# Mutating a minibinder against a phosphopantetheine-binding protein

The target is a phosphopantetheine-binding protein from Streptomyces sp. MUSC 14, possibly a single domain of it: MNWDKRFEELLREYLPFLGADVPLEDDTDLRVSGLDSLGAVELLGSLEGAYGIHFVDDVLTLDTFATPAALWQTMTRLQQKKAA

The starting design is an 87-residue minibinder: SKLSEEEKEQVIFLLRAFLYQPRRGSPSSKSAYRALRKFLGISEKDLNKIVKKLIALGKPTRKELEELVKEIEKIRKEKGIKKPNNN

Here is the predicted structure of the unmutated complex.
Amino acid sequence: MNWDKRFEELLREYLPFLGADVPLEDDTDLRVSGLDSLGAVELLGSLEGAYGIHFVDDVLTLDTFATPAALWQTMTRLQQKKAA
Amino acid sequence: SKLSEEEKEQVIFLLRAFLYQPRRGSPSSKSAYRALRKFLGISEKDLNKIVKKLIALGKPTRKELEELVKEIEKIRKEKGIKKPNNN
């Protein structure tokens, strides 16, 4: 998955258990890496502000925040809706 | 009636998302509210009781959110609701 550097930098702020030298992979378990329900809501807000998107309807679920690939795919879809 | 641990985390996530709206273009409370109703299968009247308490807490602790989940479980049992979502 080819997410940008901004996405990776924001996401890592909410992953206290993922070492700075550990690569962020498509299937990295964000929950195990330290993203809890509070962190997920805060990350959601940060991403909305940074990318000008809104997490609404079916994407407003913890599954959206399970892995970097799931989150980035959701963001790409939401950015496409915004551009329309 | 009784929520699994995973389902409880989903509810807590949605309760927090409901409160997280005014500052940064967050999702509307309306979207979080709809997700809660769909996931829990409870009436608007019953969810509004929970939401009133949630708003009154302002910045609820994890323990306070867990108490709201217990109240939700009680409502679901009294109303005969067995599975989350898909109402």

The site combines a target helix bearing Ser37, Leu38, Ala40 and Val41 with a stretch running from Val56 to Phe65. The binder lays its first helix across this largely hydrophobic surface, while its second helix meets target Val56 and Asp57.

All structures and binding outcomes here are predictions, with no experimental measurements behind them. Each candidate is made from the best design so far, called the reference, and compared with it. Mutations are always in the binder and are carried forward only where stated.

## R24K + S31E

Binder Arg24 has no stable contact with the target, while Ser31, in the second helix, rests against target Val56. Predicted affinity falls sharply, and no reliable bound structure emerges. Glutamate may be unwelcome beside the target's hydrophobic Val56 and acidic Asp57, but its effect cannot be separated from that of R24K.

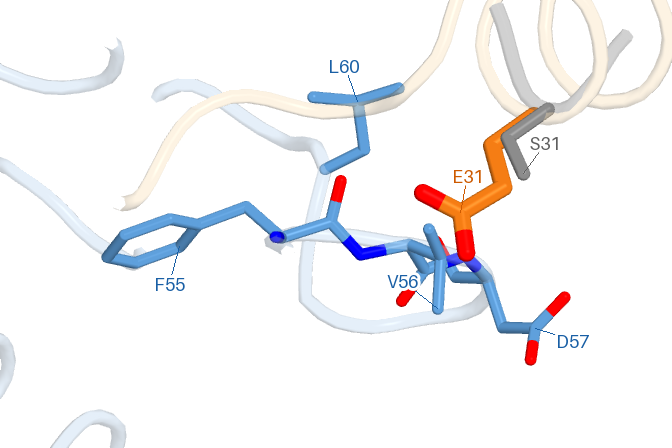
S31E near target Phe55, Val56, Asp57 and Leu60, with the candidate overlaid on the reference pose; the old side chain is gray, the new one orange and target residues blue. The close-ups each come from a single predicted structure, whose polar contacts are dashed; the description keeps to bonds found in a majority of the models.

## E9D + Q10L

In the binder's first helix, Glu9 forms a salt bridge with target Arg31. Gln10 lies against target Thr61 and hydrogen-bonds to it and to the Leu62 backbone. The pair is predicted to weaken binding. The shorter Asp9 loses the salt bridge, and Leu10 touches target Thr61 and Leu62 without hydrogen bonding. Binder Phe13 also loses contact with those residues. Either mutation could be responsible, as both remove polar links.

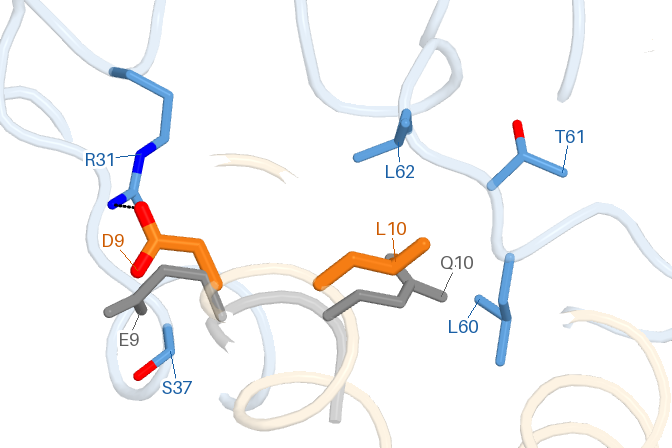
Q10L and E9D with target Arg31, Ser37, Leu60, Thr61 and Leu62.

## A17Y

Ala17, in the binder's first helix, only grazes target Val41 and Leu60. The candidate is a much poorer predicted binder. Yet Tyr17 packs against target Leu44 and Leu60 and hydrogen-bonds to Glu48 and the Phe55 backbone. These gains do not explain the result. Perhaps the large ring fits only at the cost of strain, a reminder that extra contacts need not improve a design.

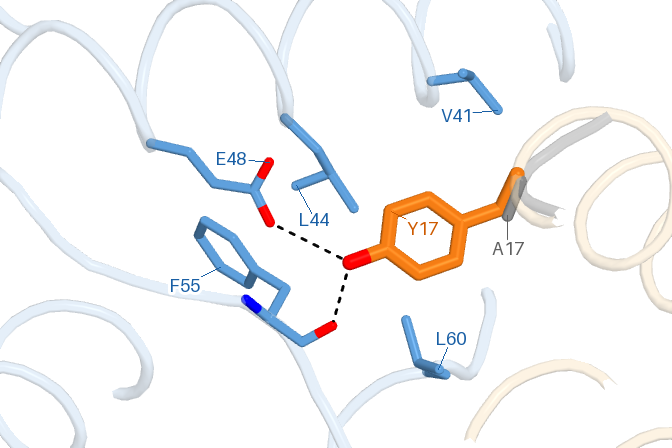
A17Y with target Val41, Leu44, Glu48, Phe55 and Leu60.

## A32V

From the binder's second helix, Ala32 makes marginal contact with target Leu60. Computed binding goes down with valine. Val32 reaches Leu60 no better, and although binder Gln10 gains a hydrogen bond to that residue's backbone, binder Arg16 loses contact with target Val41. The added bulk may nudge the helices out of position.

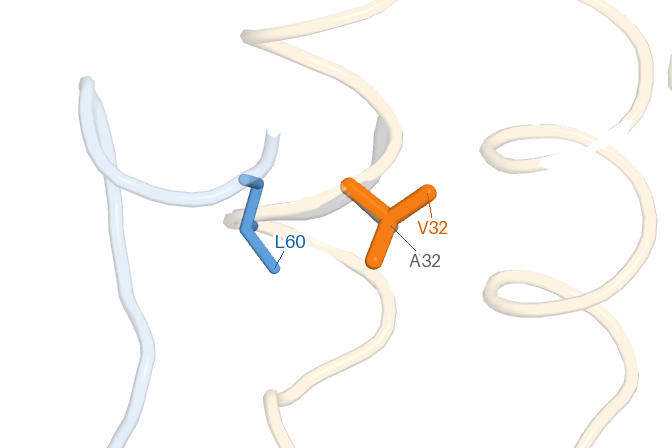
A32V beside target Leu60.

## E9L

This mutation replaces binder Glu9, the salt-bridge partner of target Arg31, with a hydrophobic residue. It is predicted to be strongly deleterious, and the binder can no longer be placed with confidence. Since nothing else changes, position 9 itself matters, probably because its carboxylate makes polar contacts that leucine cannot.

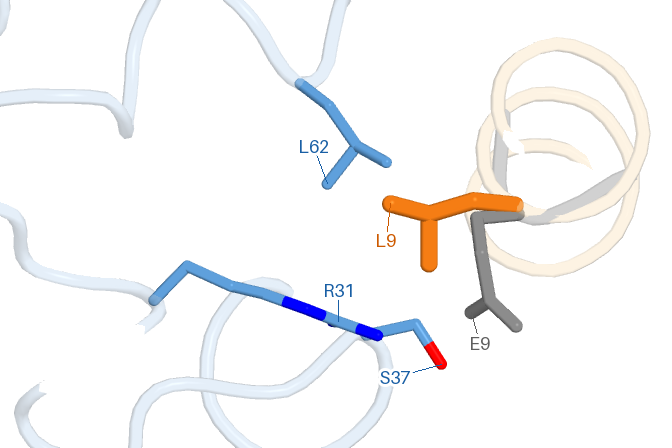
E9L overlaid on the reference pose, with target Arg31, Ser37 and Leu62.

## L14N

Leu14, in the binder's first helix, packs against target Leu60. With asparagine, predicted affinity drops steeply. Asn14 hardly reaches Leu60, and a new contact between binder Gln10 and target Leu62 does not compensate. A shorter, polar side chain is probably a poor cover for this hydrophobic spot.

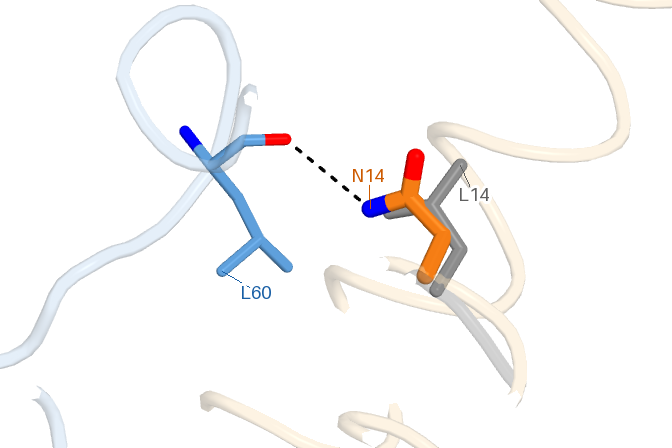
L14N beside target Leu60.

## R16L

Binder Arg16 hydrogen-bonds to target Ser37 and lies along Ser37, Leu38 and Val41. Leucine is predicted to be beneficial, and R16L is carried into a new reference. Leu16 keeps the packing, while binder Glu9 now hydrogen-bonds to target Ser37. The patch is mostly nonpolar, so leucine probably covers it without the cost of partly burying a charge.

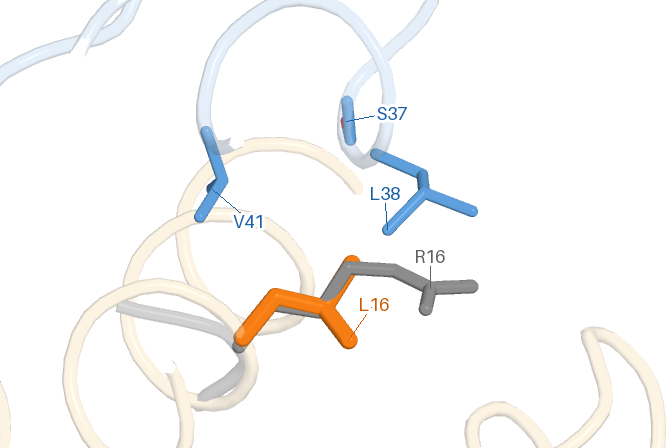
R16L with target Ser37, Leu38 and Val41.

## E9M + R34K

Binder Glu9 now engages target Arg31 and Ser37, and Arg34, in the second helix, forms a salt bridge with target Asp57. Computed binding goes down markedly. Met9 touches target Arg31, Asp36, Ser37, Ala40 and Leu62 but lacks glutamate's polar bonds, and Lys34 finds no steady partner. The result agrees with E9L, although the lost bridge to Asp57 may contribute.

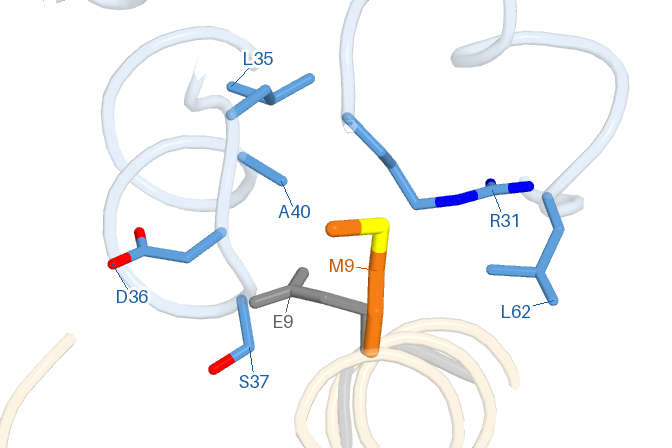
E9M with target Arg31, Leu35, Asp36, Ser37, Ala40 and Leu62, the earlier binder overlaid on the new pose.

## F13Y + L14M

Binder Phe13 sits at the center of the interface, among target Ala40, Val41, Leu60, Thr61, Leu62 and Phe65, and its neighbor Leu14 covers target Leu60. The pair is predicted to weaken binding greatly, leaving no trustworthy model of the complex. Tyrosine's hydroxyl may fit badly in this hydrophobic pocket, though the flexible methionine could also be at fault.

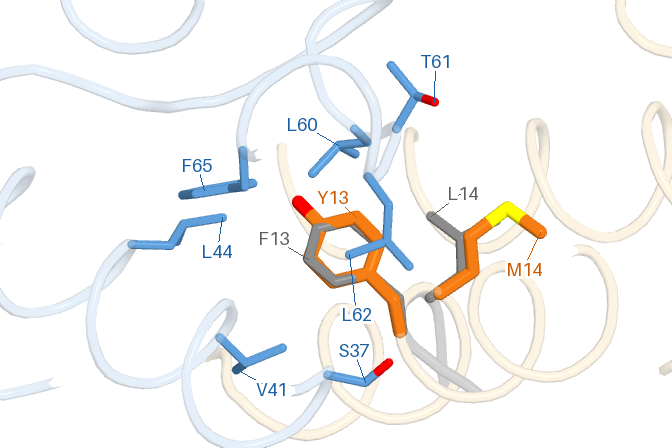
F13Y and L14M with target Ser37, Val41, Leu44, Leu60, Thr61, Leu62 and Phe65.

## Y20F + A32L

Binder Tyr20 rests on target Val41 and Gly45, while Ala32 skims target Leu60. Predicted affinity falls a long way. Phe20 retains only Val41, and Leu32 now packs against Leu60. Elsewhere, binder Pro27 loses contact with target His54, and binder Ser28 loses a hydrogen bond to target Glu48. As with A32V, bulk at position 32 may displace its surroundings, but Y20F is not tested alone.

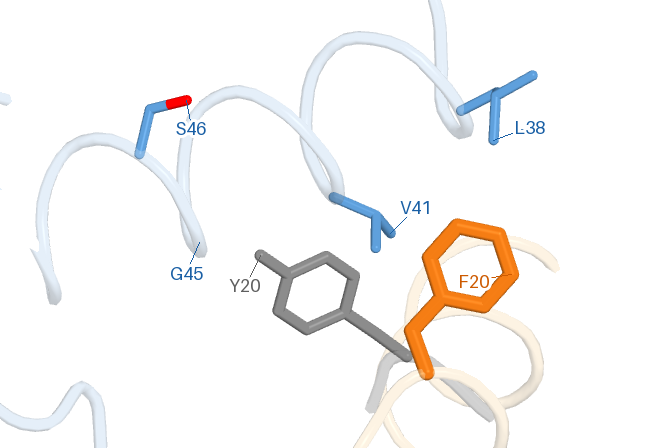
Y20F with target Leu38, Val41, Gly45 and Ser46.

## Q10M + I12Q

Binder Gln10 hydrogen-bonds to target Thr61 and the Leu62 backbone, and Ile12 just brushes target Ser37. This candidate is a poorer predicted binder. Met10 packs against Thr61 and Leu62 without those bonds, Gln12 makes no lasting contact, and binder Glu9 loses its bond to target Ser37. The missing hydrogen bonds are a plausible cause, and both mutations may play a part.

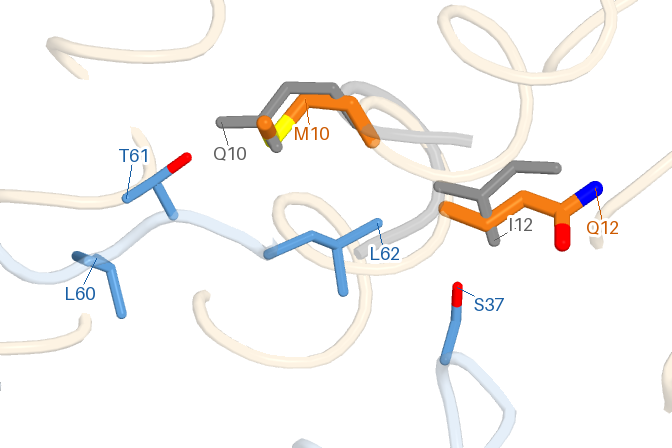
Q10M and I12Q with target Ser37, Leu60, Thr61 and Leu62.

## V51I

Val51 lies in the binder's third helix, away from the interface. Isoleucine is predicted to be neutral, so the reference stands. Ile51 does not contact the target either, and the extra carbon is presumably easy to accommodate.

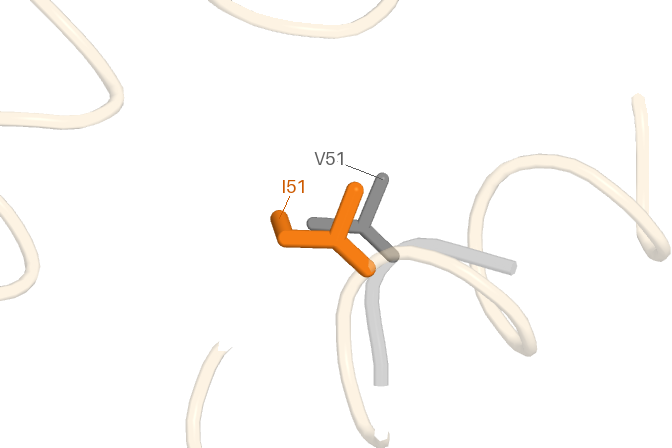
V51I, with no target residue near enough to be drawn.

## Q10R + R23V

Here binder Gln10, hydrogen-bonded to target Thr61 and Leu62, changes along with Arg23, which has no steady target partner. Predicted affinity falls. Arg10 only brushes target Leu62 and Asp63, forming no salt bridge with the latter, and Val23 remains out of contact. Losing glutamine's bonds is the likelier cause, though an indirect effect of R23V is possible.

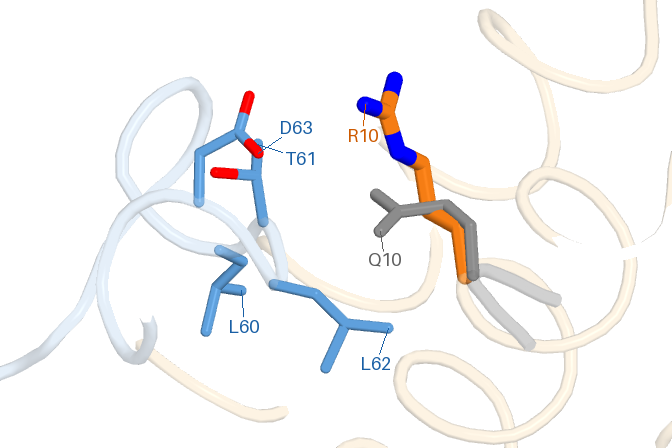
Q10R with target Leu60, Thr61, Leu62 and Asp63.

## F13Y + A17T

Binder Phe13 fills the central pocket, and Ala17, one helical turn along, lightly touches target Val41 and Leu60. The combination is predicted to be highly deleterious, and the binding pose becomes uncertain. Both candidates containing Tyr13 behave this way, which casts suspicion on its hydroxyl. However, threonine also enlarges position 17, where tyrosine alone is unfavorable.

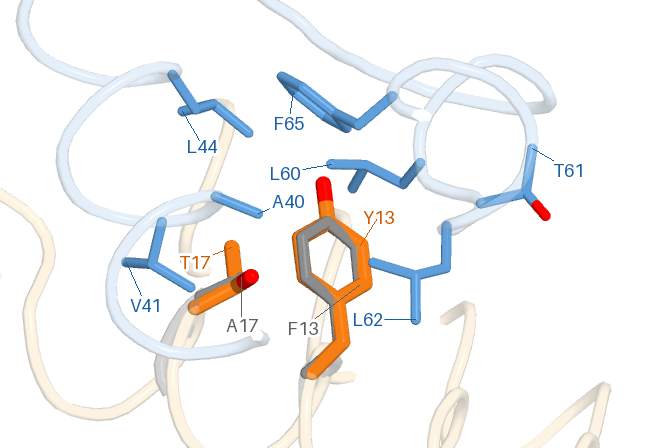
F13Y and A17T with target Ala40, Val41, Leu44, Leu60, Thr61, Leu62 and Phe65.

## Q10K + A17L

These mutations replace binder Gln10, bonded to target Thr61 and Leu62, and the small Ala17 facing target Val41 and Leu60. Computed binding goes down sharply. Lys10 scarcely touches Leu62. Leu17 packs against Val41 and Leu60, but binder Leu14 loses its own contact with Leu60. A larger residue at 17 may thus displace existing packing, on top of the hydrogen bonds lost at 10.

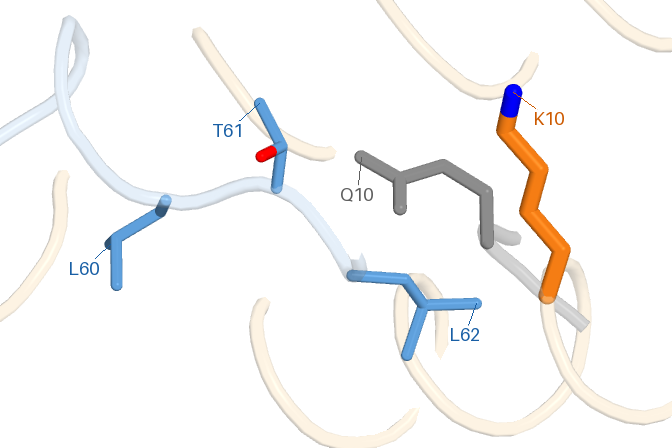
Q10K with target Leu60, Thr61 and Leu62.

## F13H + L14V

Binder Phe13 and Leu14 both pack against target Leu60, with Phe13 extending toward Ala40 and Phe65. The candidate is a far poorer predicted binder, with no dependable docking arrangement. Histidine is smaller and more polar than phenylalanine, and valine is shorter than leucine, so either could leave the hydrophobic center poorly filled.

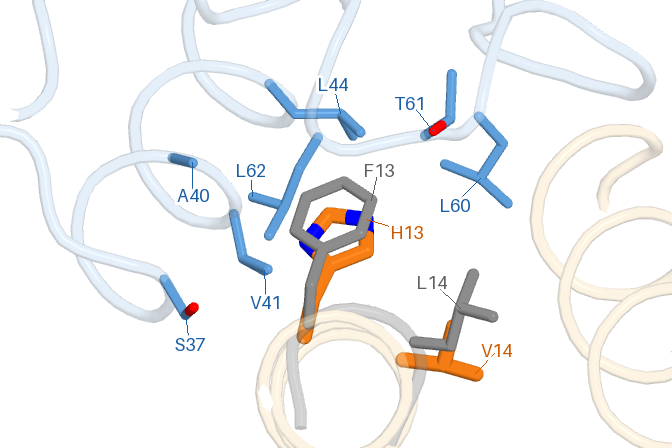
F13H and L14V overlaid on the reference pose, with target Ser37, Ala40, Val41, Leu44, Leu60, Thr61 and Leu62.

## Q21R + P22Y

Gln21 and Pro22 lie late in the binder's first helix, and neither holds a contact with the target. The pair is predicted to strengthen binding, and both join R16L in the reference. Arg21 forms a salt bridge with target Glu48, hydrogen-bonds to the Phe55 backbone and packs against Leu60. Tyr22 makes no steady contact. Binder Pro27, Ser28 and Ser31 give up contacts with target His54, Glu48 and the Asp57 backbone, respectively.

Arginine seems well suited here, with a nonpolar stem for the leucine and a charged tip for the glutamate. Removing proline may also help the helix, so neither mutation can take sole credit.

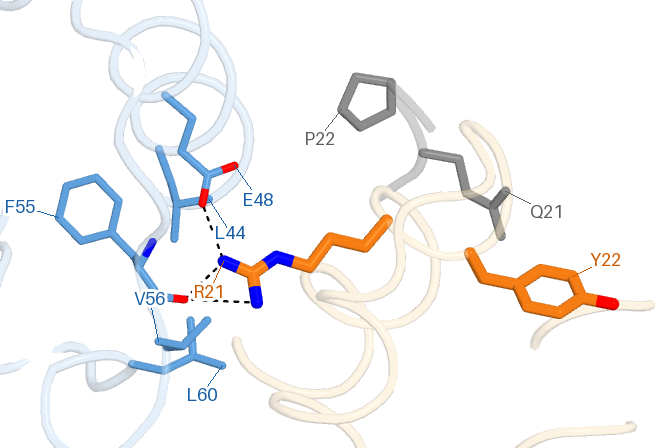
Q21R and P22Y with target Leu44, Glu48, Phe55, Val56 and Leu60.

## Y20R + E44K

In this reference, binder Tyr20 touches only target Val41, and binder Glu44, in the third helix, is out of contact. Predicted affinity is essentially unchanged, and the pair is not kept. Arg20 still packs against Val41, while Lys44 has no target partner. Arginine's stem can apparently stand in for the ring.

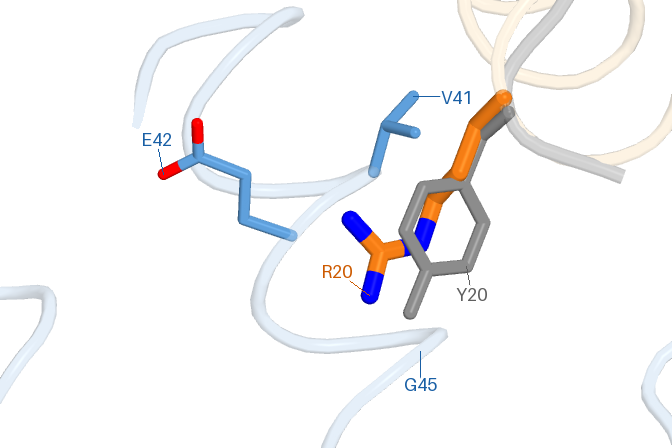
Y20R with target Val41, Glu42 and Gly45.

## E6F

Binder Glu6 lies near the like-charged target Asp63 in the starting design, but has no steady contact in the current reference. Computed binding stays about level, so the mutation is dropped. Phe6 does pack against target Leu62, though this peripheral contact may be too exposed to add much.

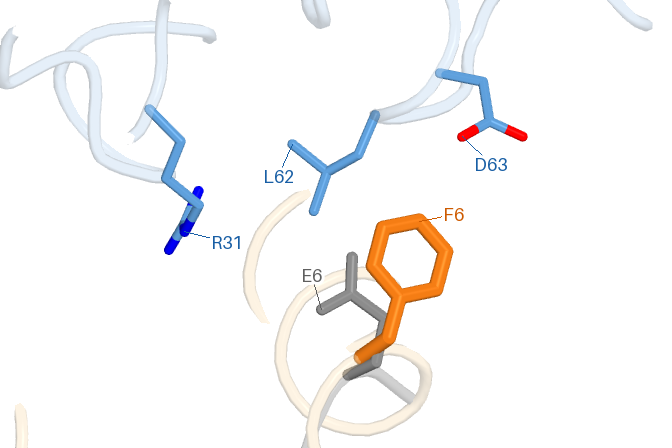
E6F with target Arg31, Leu62 and Asp63.

## The resulting design

The best design carries R16L + Q21R + P22Y and is a much better predicted binder than the start, with a confidently modelled interface.

Its sequence is: SKLSEEEKEQVIFLLLAFLYRYRRGSPSSKSAYRALRKFLGISEKDLNKIVKKLIALGKPTRKELEELVKEIEKIRKEKGIKKPNNN

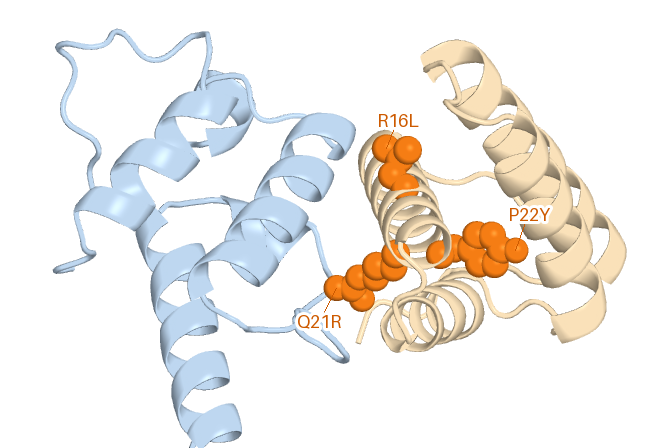
The whole final complex, with the target pale blue, the binder pale orange and side chains that differ from the start as orange spheres.

## What this target wants from a binder

The predictions favor a helix with a hydrophobic center. Binder Phe13 fills the pocket formed by target Ala40, Val41, Leu44, Leu60, Thr61, Leu62 and Phe65. Binder Leu14 covers target Leu60, and Leu16, preferred over arginine, covers target Leu38 and Val41. Position 20 also rests on Val41 and appears to accept tyrosine or arginine.

Polar side chains are favored at both ends of this patch. At one end, binder Glu9 hydrogen-bonds to target Ser37, its initial bridge to target Arg31 no longer evident, and binder Gln10 bonds to target Thr61 and the Leu62 backbone. At the other, binder Arg21 reaches target Glu48 and the Phe55 backbone, and binder Arg24 now pairs with Glu48 too. From the second helix, the small Ser31 rests on target Val56.

The predictions argue against a hydrophobic residue at binder position 9, a polar one at 14, and enlarging Ala17 or Ala32. They also disfavor replacing Gln10 or giving position 13 a polar ring, although those changes are seen only in pairs. The changes tried at the rim or in the third helix, at positions 6, 44 and 51, bring no predicted gain.